Engineer: The target is a bacterial PIN domain-containing protein, and the site is a mostly helical surface with adjoining loops. Our binder is an antibody Fv.

Target sequence: MRLLIDTHALIWAVEAPERLGETAAEAIRTPSNMLLLGAGSIWELAIKTSLKKLSLSIPYRSWIEQAMEALGATLLPITVDHADVQAGLPWHHRDPFDRLLAAQAKVEHLPLISADLVFDLYGVTRIG

Starting binder: VH: EVTLKESGPALVKPTQTLTLTCTFSGFLLIEKLMAAGWIRQPPGKALEWLANIRFRGRKYYNPSLKNRLTISKDTSKNQVVLTMTNMDPVDTATYYCARVGISRIYVWGQGTMVTVSS VL: DIQMTQSPSSLSASVGDRVTITCLASEDIENVLAWYQQKPGKAPKLLIYAADKLQSGVPSRFSGSGSGTDYTLTISSLQPEDFATYYCQQGLDNTYTFGGGTKVEIK

Predicted structure:
């Protein structure tokens, strides 16, 4: 099954897996699941570390590369369809990264690994 | 919180194979997402990294010892196993297992002393 | 492989002194550096990660600095409980290398 992972779930899976919900942890550890990391999450990490709103265990570039290797995650790039759907989403989130993630999950028909209950309001299947 | 305990023989003869087991405890599904490693320290000497195993089983070894080391994970027993072949008296050391993350060691076990002598 | 040269190998200092320990990497390690404290008969304890970030629960008198190949651990006011051996460790490219250690003896 192809699964989209949100930024906080990615950080917890690599740095603090005890903070993951049981369902999210099971989804991540299941070998037949293909984990996808949205390109927007990479951008979010870069911005938040530059603003000192997030502290990663090493600089974000090395962190991302090692985290993706550790989880066997692959990149989900941003397409025009993702951007178009994001533009039309209800404003349940103010954060543009969360809105993009919801749009990607809808366009690609991906369940989303996230503890954020607000994603349920978009009609996205949430594992969390 | 995660705790680690090393187990294995205290005495090994030269040329024998050492097998050390690290048992993880600390609940909440982390045993199947655990990245682990082994480090040794000869008496009065510096720390030396031996091997790491990542969440999905990718393995990394100290290049100078690569041909003698095998690390494996037994997820059913919540254990990580280190095997080191052709033991020599210079391999006498305290062996630590550890919970490892990206680039750092979060938690160390208490260590187990292994003496290699004829 | 990346090699770590740690200096000095030992030092003696008095309570209240500022202590500086240096690690030199054989190549740029991009701040992927940790510092550990080890007391006799005990396992090491993480002090600093990412070159300059203080681990939770570690006293603020410990600090790390540096970039590229040159890294420094500083103890701003040495305390009796800081008598220990200190190790640096690089973690770039999924392998670890430790420095040779610095034994800090309180006069």

Analyst: All structures and outcomes here are computed, with each mutation's effect inferred from a predicted interface rather than measured. H: and L: mark the binder's heavy and light chains, numbered sequentially; unprefixed residues are the target's.

Engineer: H:Ile102 rests against Val14, Ile58, Trp63, Gln66 and Ala67, and H:Arg104 forms a salt bridge with Glu15. Does H:I102N/H:R104W weaken binding?

Analyst: Yes, it is predicted to. No reliable pose emerges, but losing both a nonpolar contact and a charge pair may explain it.

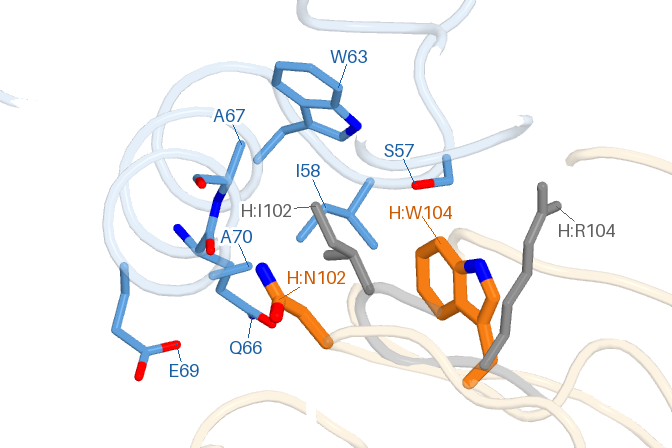
H:I102N/H:R104W on the earlier pose near Ile58 and Trp63, with old side chains gray, new ones orange and target residues blue. The close-ups each come from a single predicted structure, whose polar contacts are dashed; only those that persist from model to model count as bonds in the text.

Engineer: H:Lys32 lies against the like-charged Arg29, and H:Arg56 hydrogen-bonds to the Ile28 and Leu71 backbones. Should H:K32Q/H:R56F/H:R104L, which also removes the Glu15 bridge, bind worse?

Analyst: Yes, it should. Its placement is uncertain; the arginines' lost bonds may outweigh any relief from repulsion.

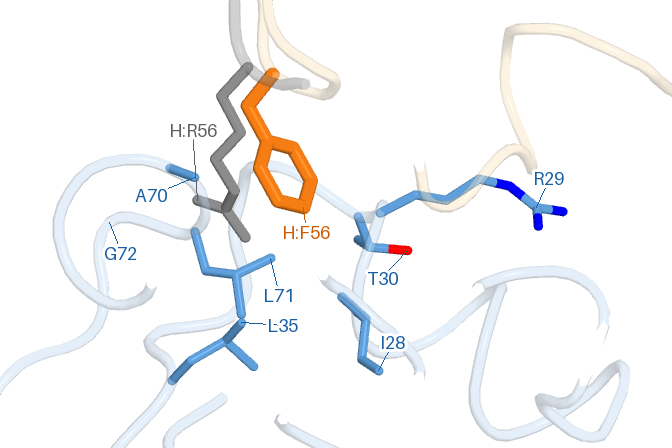
H:R56F on the earlier pose, near Ile28 and Leu71.

Engineer: H:Tyr60 hydrogen-bonds to Glu69, L:Asn31 grazes Pro59, and L:Val32 meets Ile58. True or false: H:Y60N/L:N31W/L:V32W strengthens binding.

Analyst: False; predicted binding weakens. The pose is unresolved, though two adjacent tryptophans could crowd the target's loop.

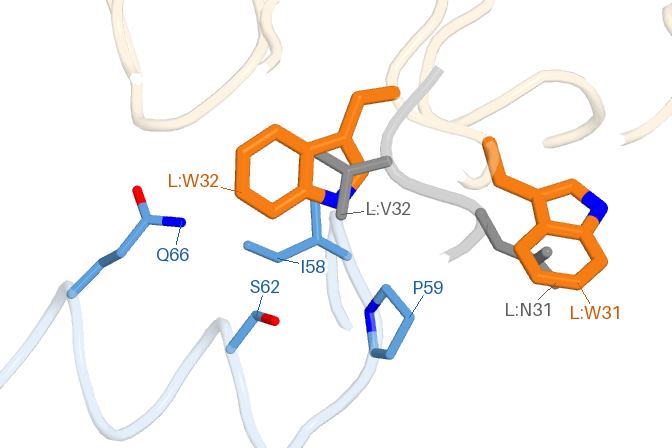
L:N31W/L:V32W near Ile58 and Pro59.

Engineer: What does H:Y60W do, changing only that partner of Glu69?

Analyst: It leaves predicted binding about the same, so the start remains our working design. There is no dependable pose, but the tyrosine hydroxyl seems dispensable.

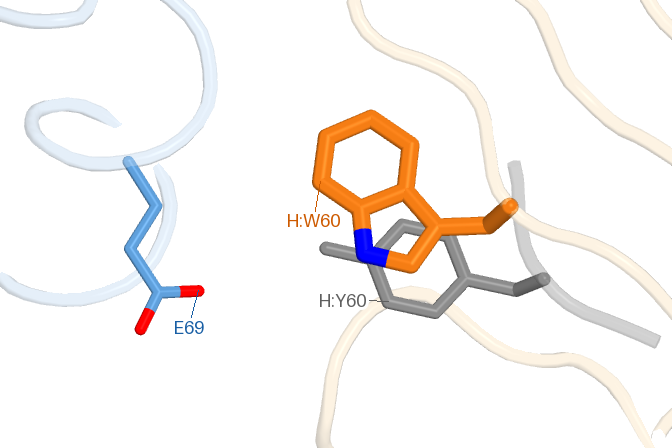
H:Y60W near Glu69.

Engineer: H:Glu31 has no stable contact, H:Arg54 brushes Gln66, and H:Phe55 lies on Ala70 and Leu71. Does H:E31M/H:R54Y/H:F55Y retain less affinity?

Analyst: No, it is predicted to hold more, and becomes the working design. H:Tyr54 meets Glu69 and H:Tyr55 meets Gly72, while H:Met31 finds no steady partner. The rings may suit this helix end, though no mutation is isolated.

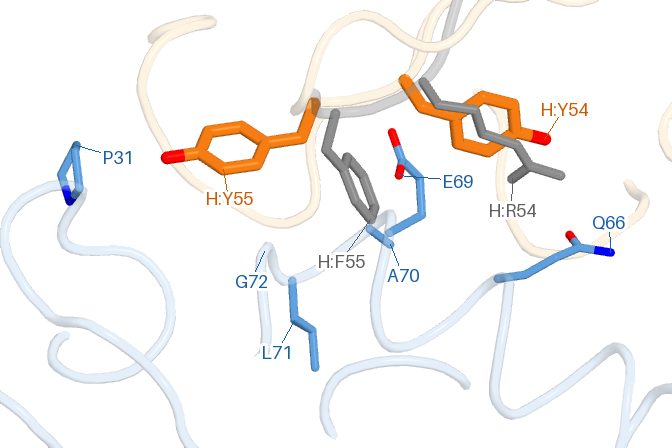
H:R54Y/H:F55Y near Glu69 and Gly72, with the old binder laid onto the new pose.

Engineer: H:Ile102 now touches Val14, Ile58, Trp63 and Gln66. Does H:I102F weaken binding?

Analyst: No, modelled binding looks unaffected, and isoleucine stays. Phenylalanine keeps those contacts and adds Ala67, suggesting the patch has room for a ring.

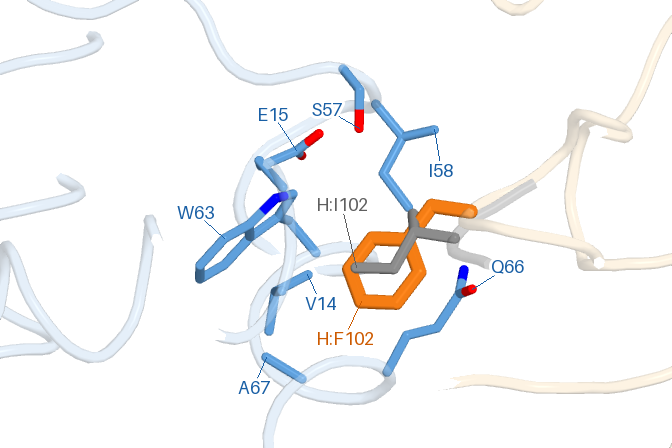
H:I102F among Val14, Ile58 and Trp63.

Engineer: H:Lys32 now hydrogen-bonds to the Asn33 backbone, and L:Ala50 sits against Ser57. Should H:K32V/L:A50L bind worse?

Analyst: Yes, it is expected to bind far worse. Its pose is unclear, but valine cannot make that bond, and leucine may be too bulky beside Ser57.

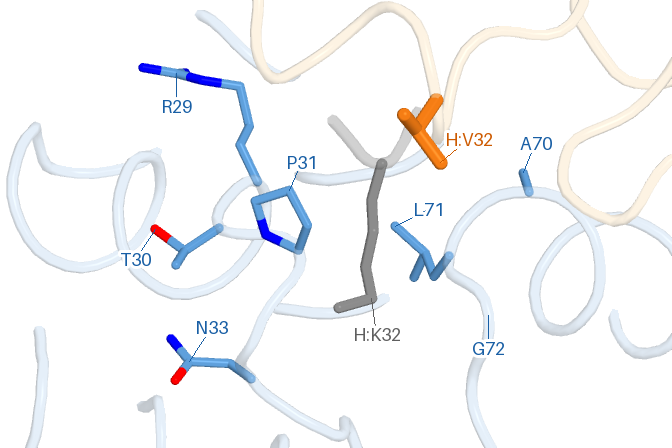
H:K32V on the earlier pose, near Asn33 and Leu71.

Engineer: H:Arg56 touches Gly72 and bonds to its backbone, while L:Glu30 rests on Pro59. True or false: H:R56H/L:E30Y strengthens binding.

Analyst: False; computed binding gets much weaker. No trustworthy pose results. Histidine may lack arginine's reach, although the tyrosine could also be responsible.

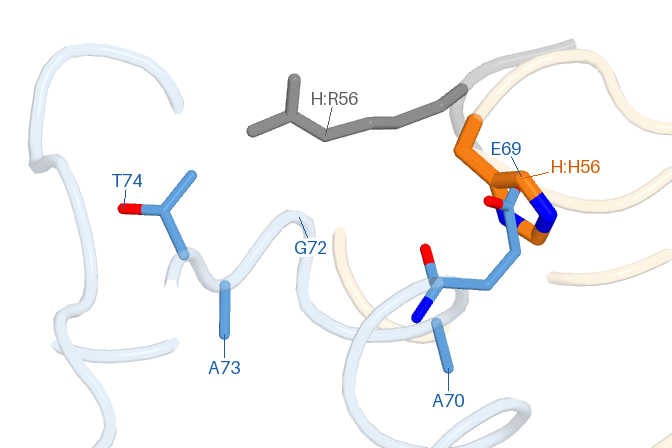
H:R56H on the earlier pose, near Gly72.

Engineer: H:Ser103 hydrogen-bonds to Gln66, and H:Arg104 pairs with Glu15. Explain what H:S103M/H:R104H does.

Analyst: It greatly impairs predicted binding. The geometry is uncertain, but both polar links are probably lost. All three variants replacing H:Arg104 fare worse, though none changes it alone.

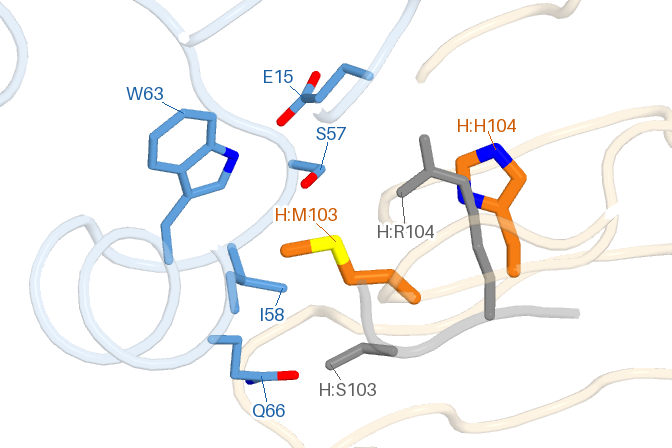
H:S103M/H:R104H near Glu15 and Gln66.

Engineer: H:Tyr106 hydrogen-bonds to the Val14 backbone, and L:Lys53 to Ser55. Does H:Y106F/L:K53R retain less affinity?

Analyst: No, predicted affinity rises, and both mutations join the working design. H:Phe106 has no lasting contact, but L:Arg53 forms a salt bridge with Glu15, bonds to Ser55 and the Ser55 and Leu56 backbones, and touches Ser57. The pose shifts: H:Ile30 gains Ala13, Pro17 and Leu20, while H:Ile102 leaves Ile58. Arginine's additional hydrogen-bond donors plausibly help, but either mutation could contribute.

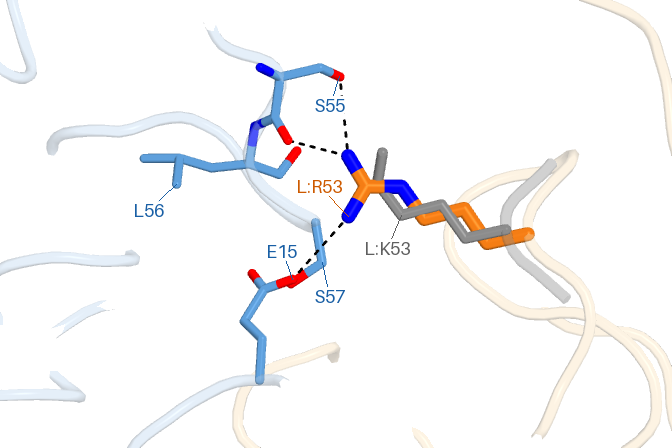
L:K53R near Glu15, Ser55 and Leu56.

Engineer: In this pose H:Ile102 touches Val14, Gln66 and Ala67. Does H:I102F weaken binding here?

Analyst: No, it strengthens predicted binding and is carried forward. H:Phe102 adds Trp63, and its backbone bonds to Gln66. H:Arg104 also bonds to Gln66, though H:Met31 and H:Lys32 lose contacts. Since this mutation is neutral in the earlier design, its benefit likely depends on the shifted pose.

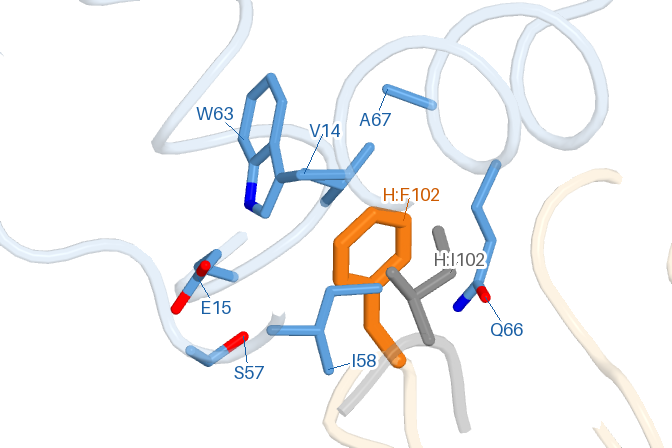
H:I102F among Val14, Trp63 and Gln66.

Engineer: H:Phe102 holds that patch, H:Lys32 now bonds to the Ile28 and Leu71 backbones, and L:Leu92 has no regular partner. Should H:K32R/H:F102I/L:L92R bind worse?

Analyst: Yes, far worse in the prediction. Neither new arginine engages steadily, H:Ile102 lacks the Ala67 contact and Gln66 bond, and L:Arg53 loses its salt bridge. Removing the ring probably explains part of the drop.

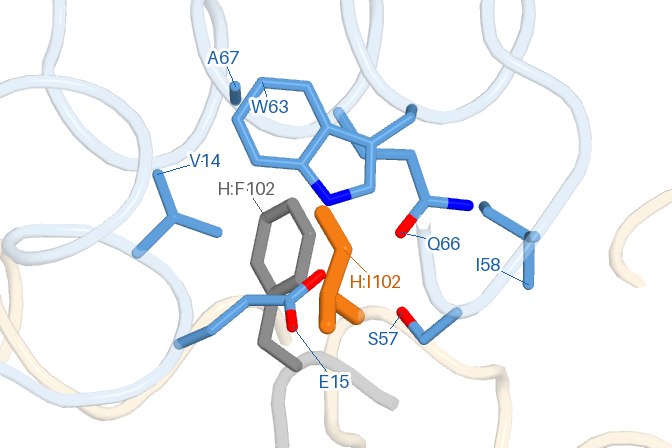
H:F102I near Trp63, Gln66 and Ala67.

Engineer: H:Tyr55 lies on Glu69 and Ala70, and L:Arg53 links Glu15 with the Ser55 loop. True or false: H:Y55F/L:R53G strengthens binding.

Analyst: False; modelled binding falls sharply. The pose moves, H:Phe55 meets Arg29, and L:Gly53 holds nothing steadily. Losing the arginine's network is a likely cause, though the mutations are not separated.

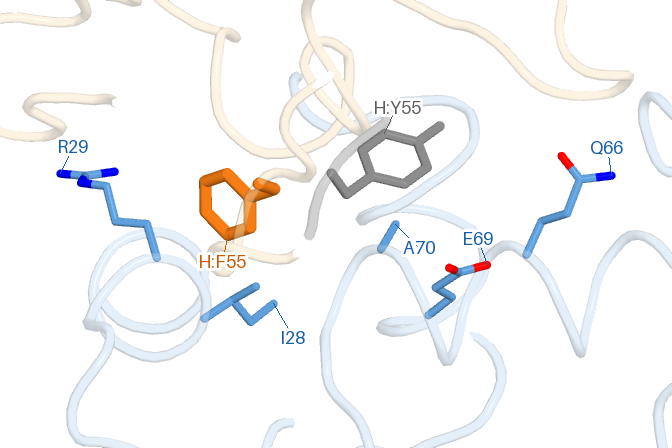
H:Y55F near Arg29, Glu69 and Ala70.

Engineer: H:Ser103 now hydrogen-bonds to Ser57, with H:Tyr55 still on Glu69 and Ala70. What does H:Y55H/H:S103Y do?

Analyst: It severely impairs computed binding. H:His55 bonds to the Glu69 backbone and H:Tyr103 to Glu15, but the binder shifts, separating H:Ile30 from Pro17 and H:Arg104 from Ile58, and breaking H:Leu29's backbone bond to Arg29. The bulkier tyrosine may gain local contacts at the wider interface's expense.

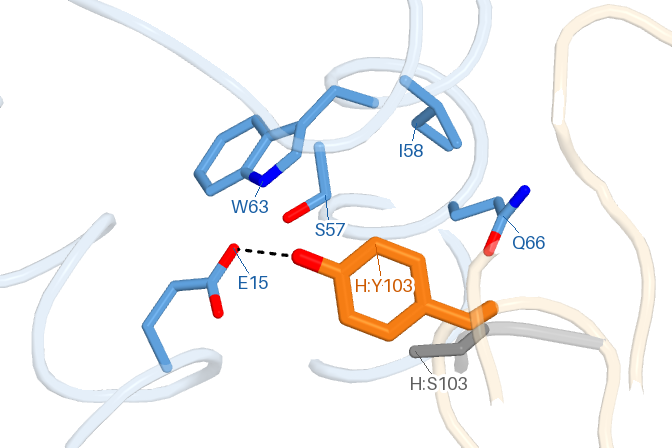
H:S103Y near Glu15 and Ser57, with the old binder laid onto the new pose.

Engineer: L:Val32 nestles against Ile58 and Pro59. Does L:V32R retain less affinity?

Analyst: Yes, much less is predicted. Arginine touches the same pair, but L:Glu30 leaves Pro59, and H:Arg104 trades Ile58 and Gln66 for Glu15. A long, charged side chain on this nonpolar spot may unsettle its neighbours.

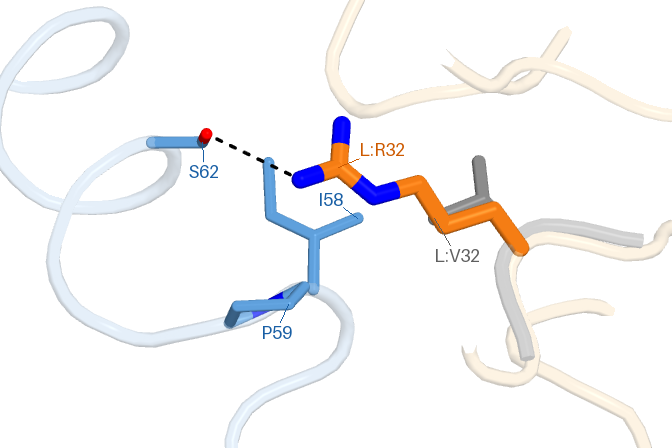
L:V32R beside Ile58 and Pro59.

Engineer: Which design comes out best overall?

Analyst: The one carrying H:E31M/H:R54Y/H:F55Y/H:I102F/H:Y106F/L:K53R. It is predicted to bind far better than the start, with a confidently modelled interface.

Its sequence: VH: EVTLKESGPALVKPTQTLTLTCTFSGFLLIMKLMAAGWIRQPPGKALEWLANIYYRGRKYYNPSLKNRLTISKDTSKNQVVLTMTNMDPVDTATYYCARVGFSRIFVWGQGTMVTVSS VL: DIQMTQSPSSLSASVGDRVTITCLASEDIENVLAWYQQKPGKAPKLLIYAADRLQSGVPSRFSGSGSGTDYTLTISSLQPEDFATYYCQQGLDNTYTFGGGTKVEIK

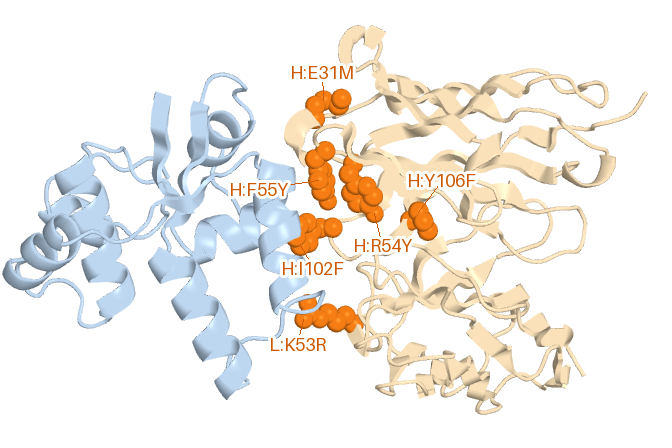
The final complex, with the target pale blue, the binder pale orange and side chains differing from the start as orange spheres.

Engineer: What does this target want from a binder?

Analyst: The predictions favor a hydrophobic side chain at H:102 against Val14, Trp63, Gln66 and Ala67, preferably phenylalanine in the final pose, and a compact nonpolar one at L:32 against Ile58 and Pro59. Single mutations support both.

From combined mutations, they also favor L:Arg53 between Glu15 and the Ser55 loop, H:Arg104 by Ile58 and Gln66, H:Lys32 donating hydrogen bonds to the target's backbone, and H:Tyr55 over Glu69 and Ala70. Small residues seem best at H:103 and L:50, beside Ser57. They disfavor stripping out those basic side chains or adding bulk at H:103, L:32 or L:50, even when it brings new local contacts.